# Side chains at the interface of a minibinder and a tetratricopeptide repeat protein

The target is a tetratricopeptide repeat protein from Bacteroidota.

Target sequence: MKRYYLLIASVLVLGASCSGPGKNGQTEMTVQDSIVSMENSLFNDSGTQIKRADAVKLIDLYKKYAKENPQDSLAPVYLFRAADISMNIQRPVRTIALFNKIMTEYPDYEKVSSIMFLKAFVYEDQLHDLDKAKRYYEEFLEKYPESDFADDAEVSLKNLGKTPEELIKEFEENNEQ

Starting binder sequence: DDDDDDDDDEERQNLVNFFLWVQYMLSNPDVDEDEVTEEIKKKFEKFYKGMSSPKLKRRAEIQFKVFMKR

Backbone model:
């Protein structure tokens, strides 16, 4: 996959720029420099668990980059990384807002169809708003009927709000004869 | 209301760490794409087996599918 080299190329451009290495001066890090530094600290220092405060800071850096560089190909990539972290630290309202921003401002971003599915999933899984989850799964299926997630959305609609125990009970009732 | 689930805090943190690691591995320019994909799949299977929360297991399955992209 060639898309992952975009991050490396961006770092190289920063390293070659006229901002200069600064001998001992207070050269401000760019937002992207701060992102790369924080990602390296969190991932290369292995065994270091991410803390919620660091996750929130990384989300804020991603959002700041996209706000300052809205035309850059990394903008939707960073917004999606922010949304993914936000979902996992249980910020569903903020997660949906990020998904909506990506779908509206970057409709050609490769993960938009997955994002539309994830929006319905967040309503179901974290907000427990089954009426909206149903609506957004249906909207997903109408727009992306050939997505790899189409079968998942159909199953979700069929079983929305049911526990494994409820599904077993319904199966037994339907086969009672 | 989005932070009321306190019974799985450690498992949620593990989930965050795992998928941040996945994103780091997918950004690695020095490793062949097929080798990275295979390592992520192996690590996911082990990670998934170690999970106990059915809610978080479903979330992990969904996220894995999103990042592994067909």
């Amino acid at each position: 996959m060639k898309r992952y080299y975009l991050l490396i190329a961006s770092v190289l451009v920063l390293g070659a720029s006229c901002s200069g290495p600064g001998k001992n001066g207070q050269t401000e890090m760019t937002v992207q420099d701060s992102i790369v530094s924080m990602e390296n600290s969190l991932f290369n220092d292995s065994g270091t668990q991410i803390k919620r405060a660091d996750a929130v800071k990384l989300i804020d850096l991603y959002k700041k980059y996209a706000k300052e560089n809205p035309q850059d190909s990394l903008a939707p990539v960073y917004l999606f990384r922010a949304a993914d972290i936000s979902m996992n630290i249980q910020r569903p309202v903020r997660t949906i807002a990020l998904f909506n921003k990506i779908m509206t401002e970057y409709p050609d971003y490769e993960k938009v169809s997955s994002i539309m599915f994830l929006k319905a999933f967040v309503y179901e899984d974290q907000l427990h708003d089954l009426d909206k989850a149903k609506r957004y799964y249906e909207e997903f299926l109408e727009k992306y009927p050939e997505s790899d997630f189409a079968d998942d959305a159909e199953v979700s609609l069929k079983n929305l709000g049911k526990t494994p125990e409820e599904l077993i009970k319904e199966f037994e009732e339907n086969n009672e004869q | 209301d989005d932070d009321d689930d306190d019974d799985d805090d450690e498992e949620r943190q593990n989930l965050v760490n795992f998928f941040l690691w996945v994103q780091y591995m997918l950004s690695n320019p020095d490793v062949d794409e097929d080798e990275v994909t295979e390592e992520i799949k192996k690590k996911f299977e082990k990670f998934y087996k170690g999970m106990s929360s059915p809610k978080l297991k479903r979330r992990a399955e969904i996220q894995f599918k999103v990042f592994m992209k067909r």

All structures and binding outcomes here are computed predictions, not measurements.

## Helices 1 and 3 against the target

Step 1. For binding to the target, I62Y is predicted to be beneficial. In binder helix 3, Ile62 rests against the target's Phe117 and Phe121. Tyrosine keeps both and also reaches target Phe149 and Asp152, so its ring probably covers this largely aromatic patch more fully. The mutation is carried forward.

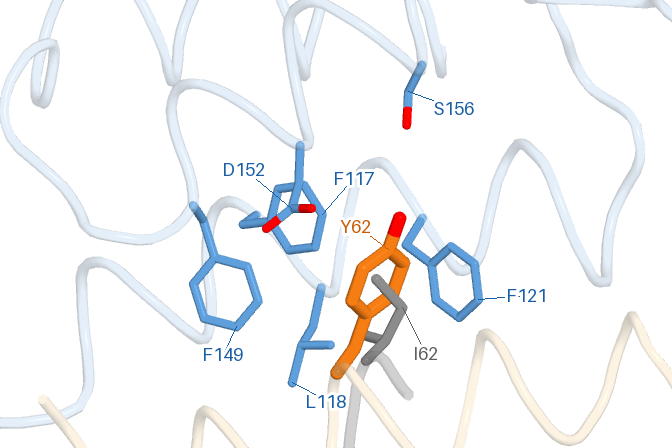
I62Y, with the old side chain in gray, the new one in orange, and target residues including Phe117, Phe121, Phe149 and Asp152 in blue. Only one of the repeated predictions is pictured each time, with dashes for its possible hydrogen bonds; the discussion ignores those that don't recur across predictions.

Step 2. In this binder, Q23H does not appreciably alter predicted binding. Gln23, in binder helix 1, lies against target Arg81. Histidine adds contact with target Phe80 and a hydrogen bond to Asp84, but these bring no clear gain, and the best design so far keeps glutamine.

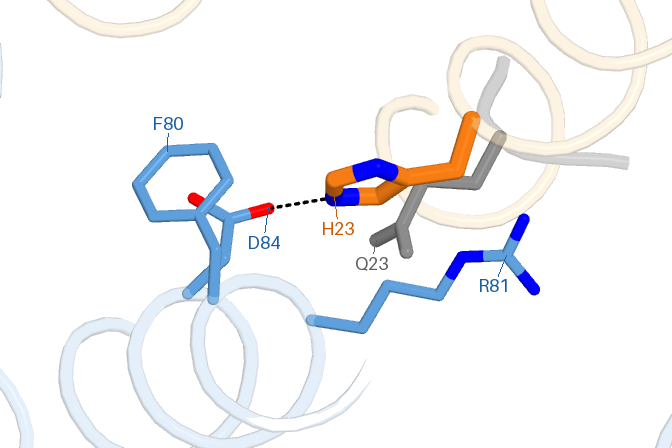
Q23H beside target Phe80, Arg81 and Asp84.

Step 3. Modelled binding after V16L, Q23H and F67V together is stronger. In binder helix 1, Leu16 keeps target Asn88 and trades Ile50 and Ile85 for Ala55 and Ile89, while His23 again hydrogen bonds to target Asp84. In helix 3, Val67 stays on target Phe80, leaves Asp84 and gains a backbone hydrogen bond to Lys111. Q23H alone changes little, so the gain presumably involves the other mutations, though neither is isolated. All three are kept.

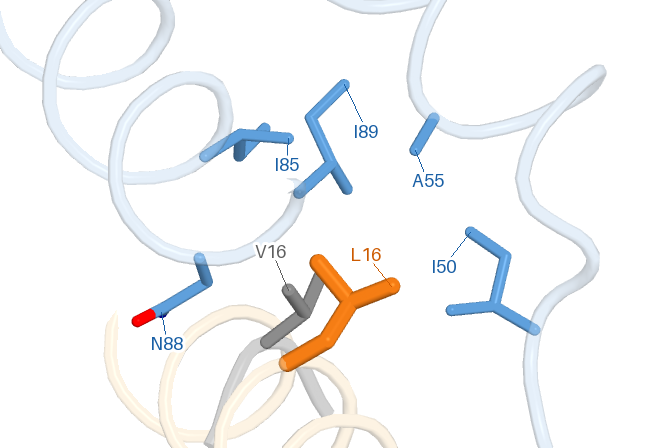
V16L among target Ile50, Ala55, Ile85, Asn88 and Ile89.

Step 4. It would seem that L20S, H23K and M25Y leave predicted affinity far lower. Binder Leu20 sits against target Ile50 and Ile85, whereas serine touches only Phe43. Binder Lys23 forms a salt bridge with target Asp84 but loses Arg81, and position 25 has no steady contact before or after. Putting a small polar residue on a hydrophobic patch is a plausible cause, though the effects cannot be separated. None is kept.

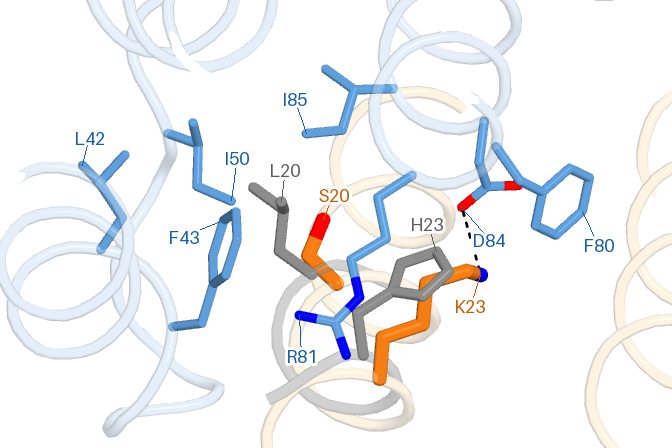
H23K and L20S near target Phe43, Ile50, Asp84 and Ile85.

Step 5. For binding, the combination of H23D, Y24W and K55I is predicted to be highly detrimental. Binder Asp23 replaces the hydrogen bond to target Asp84 with a nearby like charge. Binder Trp24 retains target Phe43 but loses Glu39 and Asn40. In helix 3, Ile55 only grazes target Asp125, losing lysine's hydrogen bond to its backbone. Charge repulsion and lost polar contacts may both contribute, and the set is dropped.

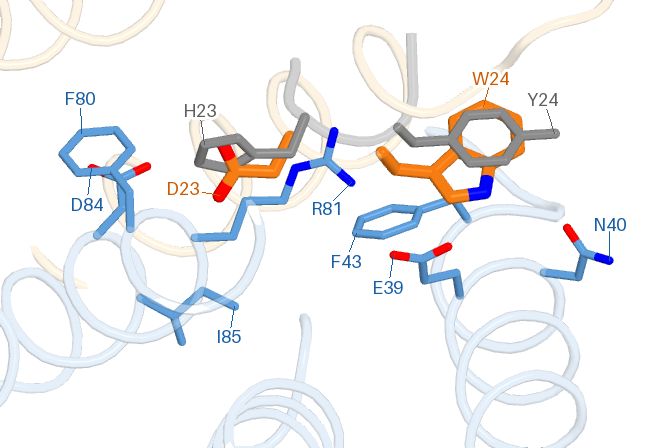
Y24W and H23D near target Glu39, Asn40, Phe43, Arg81 and Asp84.

Step 6. In this binder, Y62H, V66L and K69L together sharply reduce computed binding. Binder His62 loses tyrosine's contact with target Phe149, while Leu66 keeps all of valine's partners. In the binder's terminal loop, Leu69 touches target Asp148 and Phe149 but cannot form lysine's salt bridge to Asp148. The smaller ring and the missing charge are both suspects. The best design so far stands.

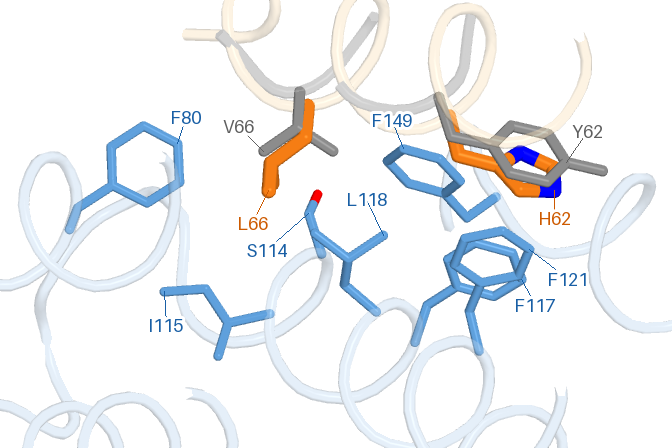
V66L and Y62H beside target Phe80, Phe117, Leu118, Phe121 and Phe149.

Step 7. Predicted binding after Y24H is about the same. Binder Tyr24 contacts target Glu39, Asn40 and Phe43, with a hydrogen bond to Asn40. Histidine keeps only Phe43, suggesting that the other contacts are dispensable and that their loss is unlikely to explain step 5. Tyrosine stays.

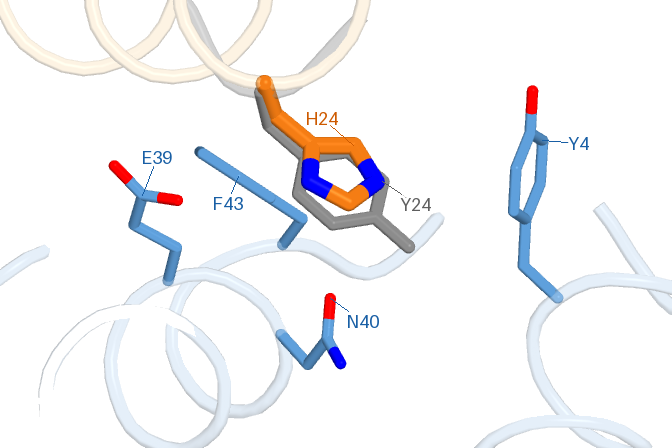
Y24H beside target Glu39, Asn40 and Phe43.

Step 8. Q13A, K55L and R58Y appear to leave computed affinity much lower. Beforehand, binder Gln13 and Lys55 hydrogen bond to the target backbone at Ile50 and Asp125, respectively. Binder Arg58 lies on target Phe121, pairs with Glu124 and hydrogen bonds to Ser156. The mutant cannot be placed reliably on the target, so blaming the loss of these polar links is only an inference. All three mutations are discarded.

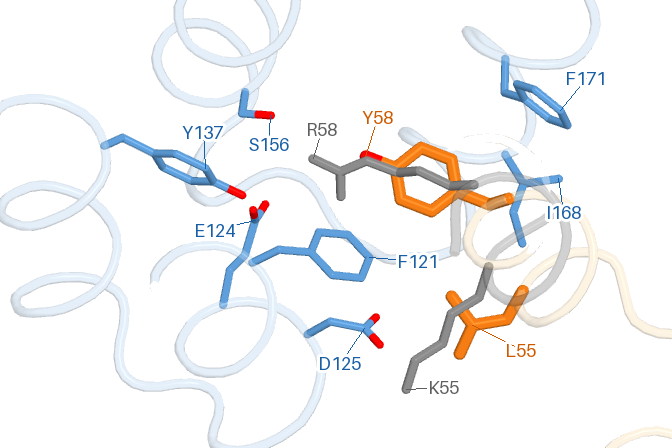
R58Y and K55L with target Phe121, Glu124, Asp125 and Ser156.

## In and around the hydrophobic patches

Step 9. For binding to the target, Y62W is predicted to be strongly detrimental. Tryptophan still meets target Phe117, Phe121 and Asp152 but loses Phe149, and binder Lys55 and Arg58 lose their hydrogen bonds to target Asp125 and Ser156. The bulkier ring may fit poorly enough to disturb its neighbors along helix 3. The binder keeps Tyr62.

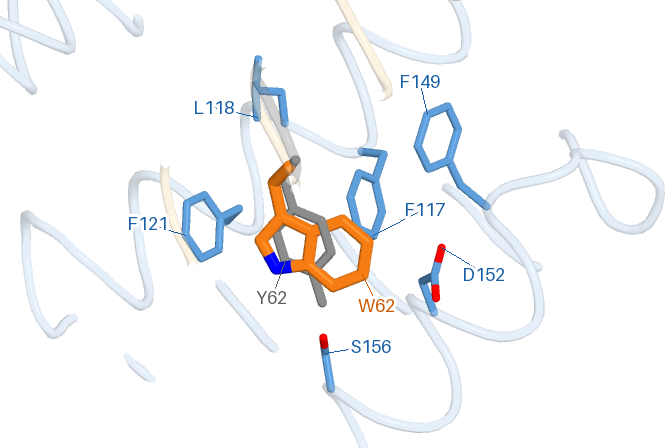
Y62W among target Phe117, Phe121, Phe149 and Asp152.

Step 10. In this binder, L20I boosts predicted binding. Isoleucine retains leucine's contacts with target Ile50 and Ile85 and adds Leu42 and Leu58 as the binder shifts position. The two side chains are the same size, so branching closer to the backbone probably suits the shape of this aliphatic patch. L20I joins the best design so far.

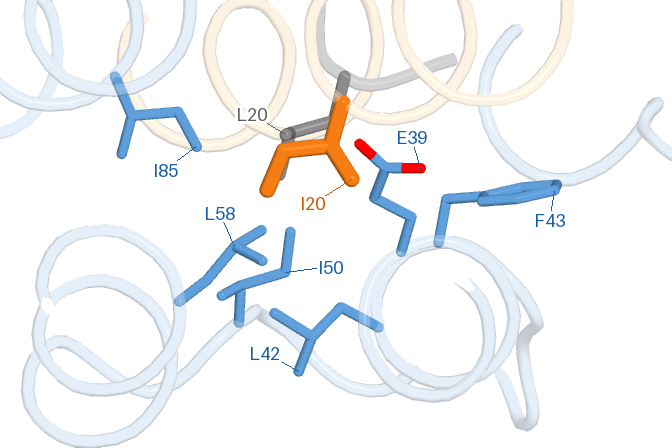
L20I among target Leu42, Ile50, Leu58 and Ile85.

Step 11. Modelled binding after F18W is weaker. Neither side chain at this helix 1 position makes steady contact with the target. Elsewhere, binder Tyr62 picks up target Phe149, and binder Arg59 loses a hydrogen bond to target Gln90. The contacts offer no clear explanation, and phenylalanine is retained.

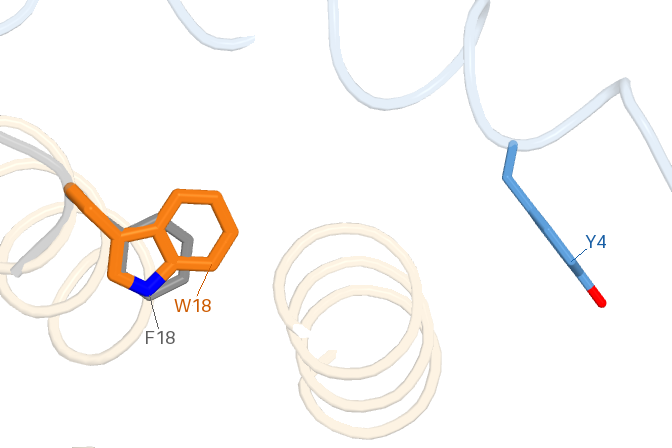
F18W with target Tyr4.

Step 12. It would seem that Y62P leaves expected affinity far lower. Proline touches target Phe117 and Phe121 but loses Asp152. The binder also shifts, taking its Leu16 off target Ile85 and its Ile20 off target Leu42. Proline lacks both an aromatic ring and a backbone amide hydrogen, so it likely covers less surface and distorts helix 3. It is not kept.

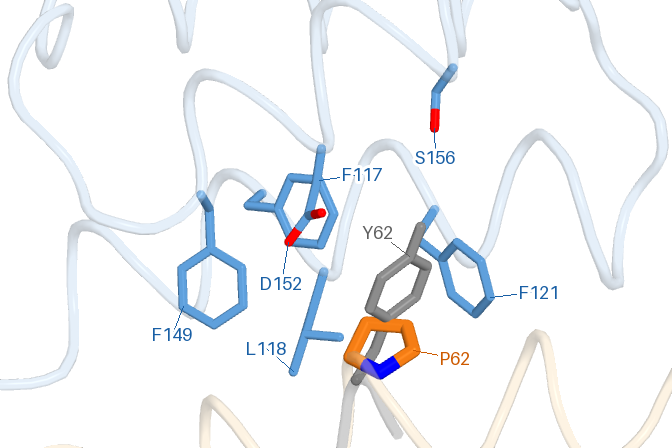
Y62P near target Phe117, Phe121, Phe149 and Asp152.

## Along the face of helix 3

Step 13. For binding to the target, V66I is predicted to be roughly neutral. Like binder Val66, isoleucine contacts target Phe80, Ser114, Leu118 and Phe149 and makes a backbone hydrogen bond to Lys111. The extra carbon finds no new partner, and contacts gained elsewhere bring no evident advantage. The best design so far is unchanged.

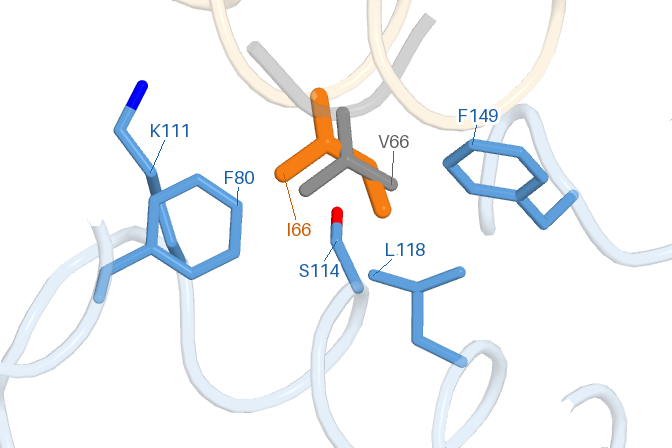
V66I among target Phe80, Lys111, Ser114, Leu118 and Phe149.

Step 14. In this binder, R58S reduces computed binding. Serine only brushes target Phe121 and loses both the salt bridge to Glu124 and the hydrogen bond to Ser156. Arginine probably suits the site because its long stem can lie on the ring while its charged tip reaches the polar groups. It stays.

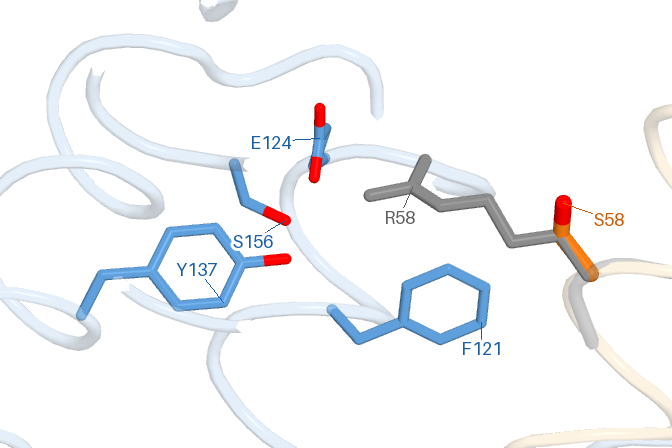
R58S beside target Phe121, Glu124 and Ser156.

Step 15. Predicted binding after V66A is stronger. Alanine gives up target Phe80 and Ser114 but keeps Leu118, Phe149 and the backbone hydrogen bond to Lys111. The binder shifts, and helix 1 gains contacts: its Asn17 hydrogen bonds to the backbone of target Asn44, its Ser27 to target Glu39, and its His23 meets target Ile85. Both hydrogen bonds also appear with the neutral V66I, so they are unlikely to explain the gain alone. The smaller side chain may let the whole binder settle better. V66A is kept.

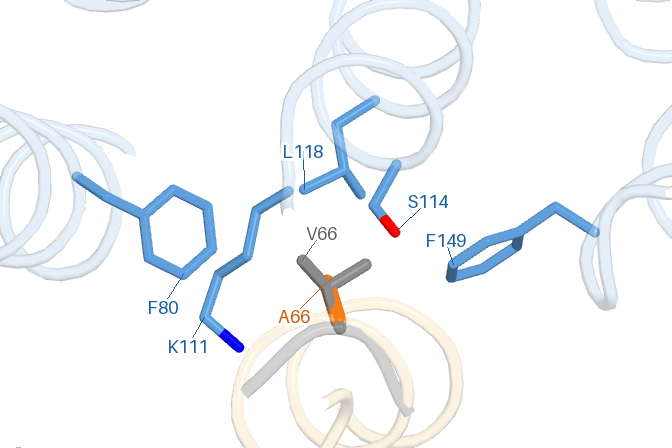
V66A among target Phe80, Lys111, Ser114, Leu118 and Phe149.

Step 16. K55R seems to leave modelled affinity about where it was. Both side chains rest against target Asp125, but arginine forms a salt bridge with it in place of lysine's hydrogen bond to its backbone. The trade looks even, and lysine is retained.

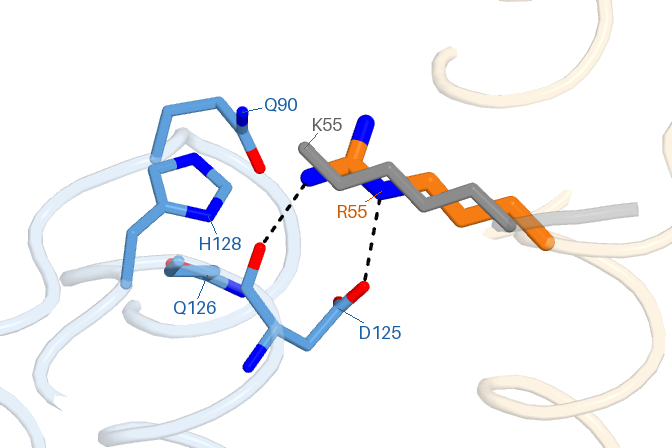
K55R near target Asp125, Gln126 and His128.

## The whole interface

The best design overall comes from step 15 and carries V16L, L20I, Q23H, I62Y, V66A and F67V. It is predicted to bind far better than the starting design, with a confidently modelled interface.

Final binder sequence: DDDDDDDDDEERQNLLNFFIWVHYMLSNPDVDEDEVTEEIKKKFEKFYKGMSSPKLKRRAEYQFKAVMKR

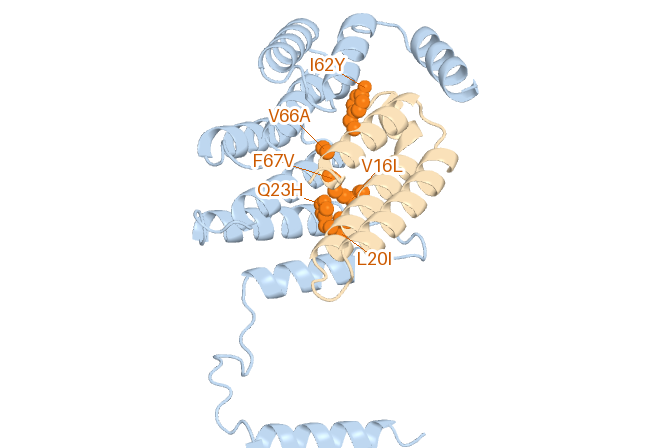
The final complex, with the target in pale blue, the binder in pale orange and the side chains that differ from the start as orange spheres.

On binder helix 1, the predictions favor aliphatic side chains against the patch around target Ile50 and Ile85. Isoleucine is preferred at position 20, while leucine at 16 is supported only as part of a group. Histidine or glutamine serves at position 23, and tyrosine or histidine at 24 supplies a ring against target Phe43.

On binder helix 3, they favor tyrosine at position 62 against the target's phenylalanine cluster, a small alanine at 66, and arginine at 58 facing target Glu124. Lysine or arginine suits position 55, and valine at 67 again has only group support. Binder Arg59, Gln63 and Lys65, never mutated, add polar links to target Asp125, Asp84 and Asp152, respectively.

The predictions disfavor tryptophan or proline at binder position 62, serine at 58 and tryptophan at 18. Less certainly, since the evidence comes from combined mutations, they argue against a small polar residue at 20, an acid at 23, and removing the positive charges that face the target's acidic residues.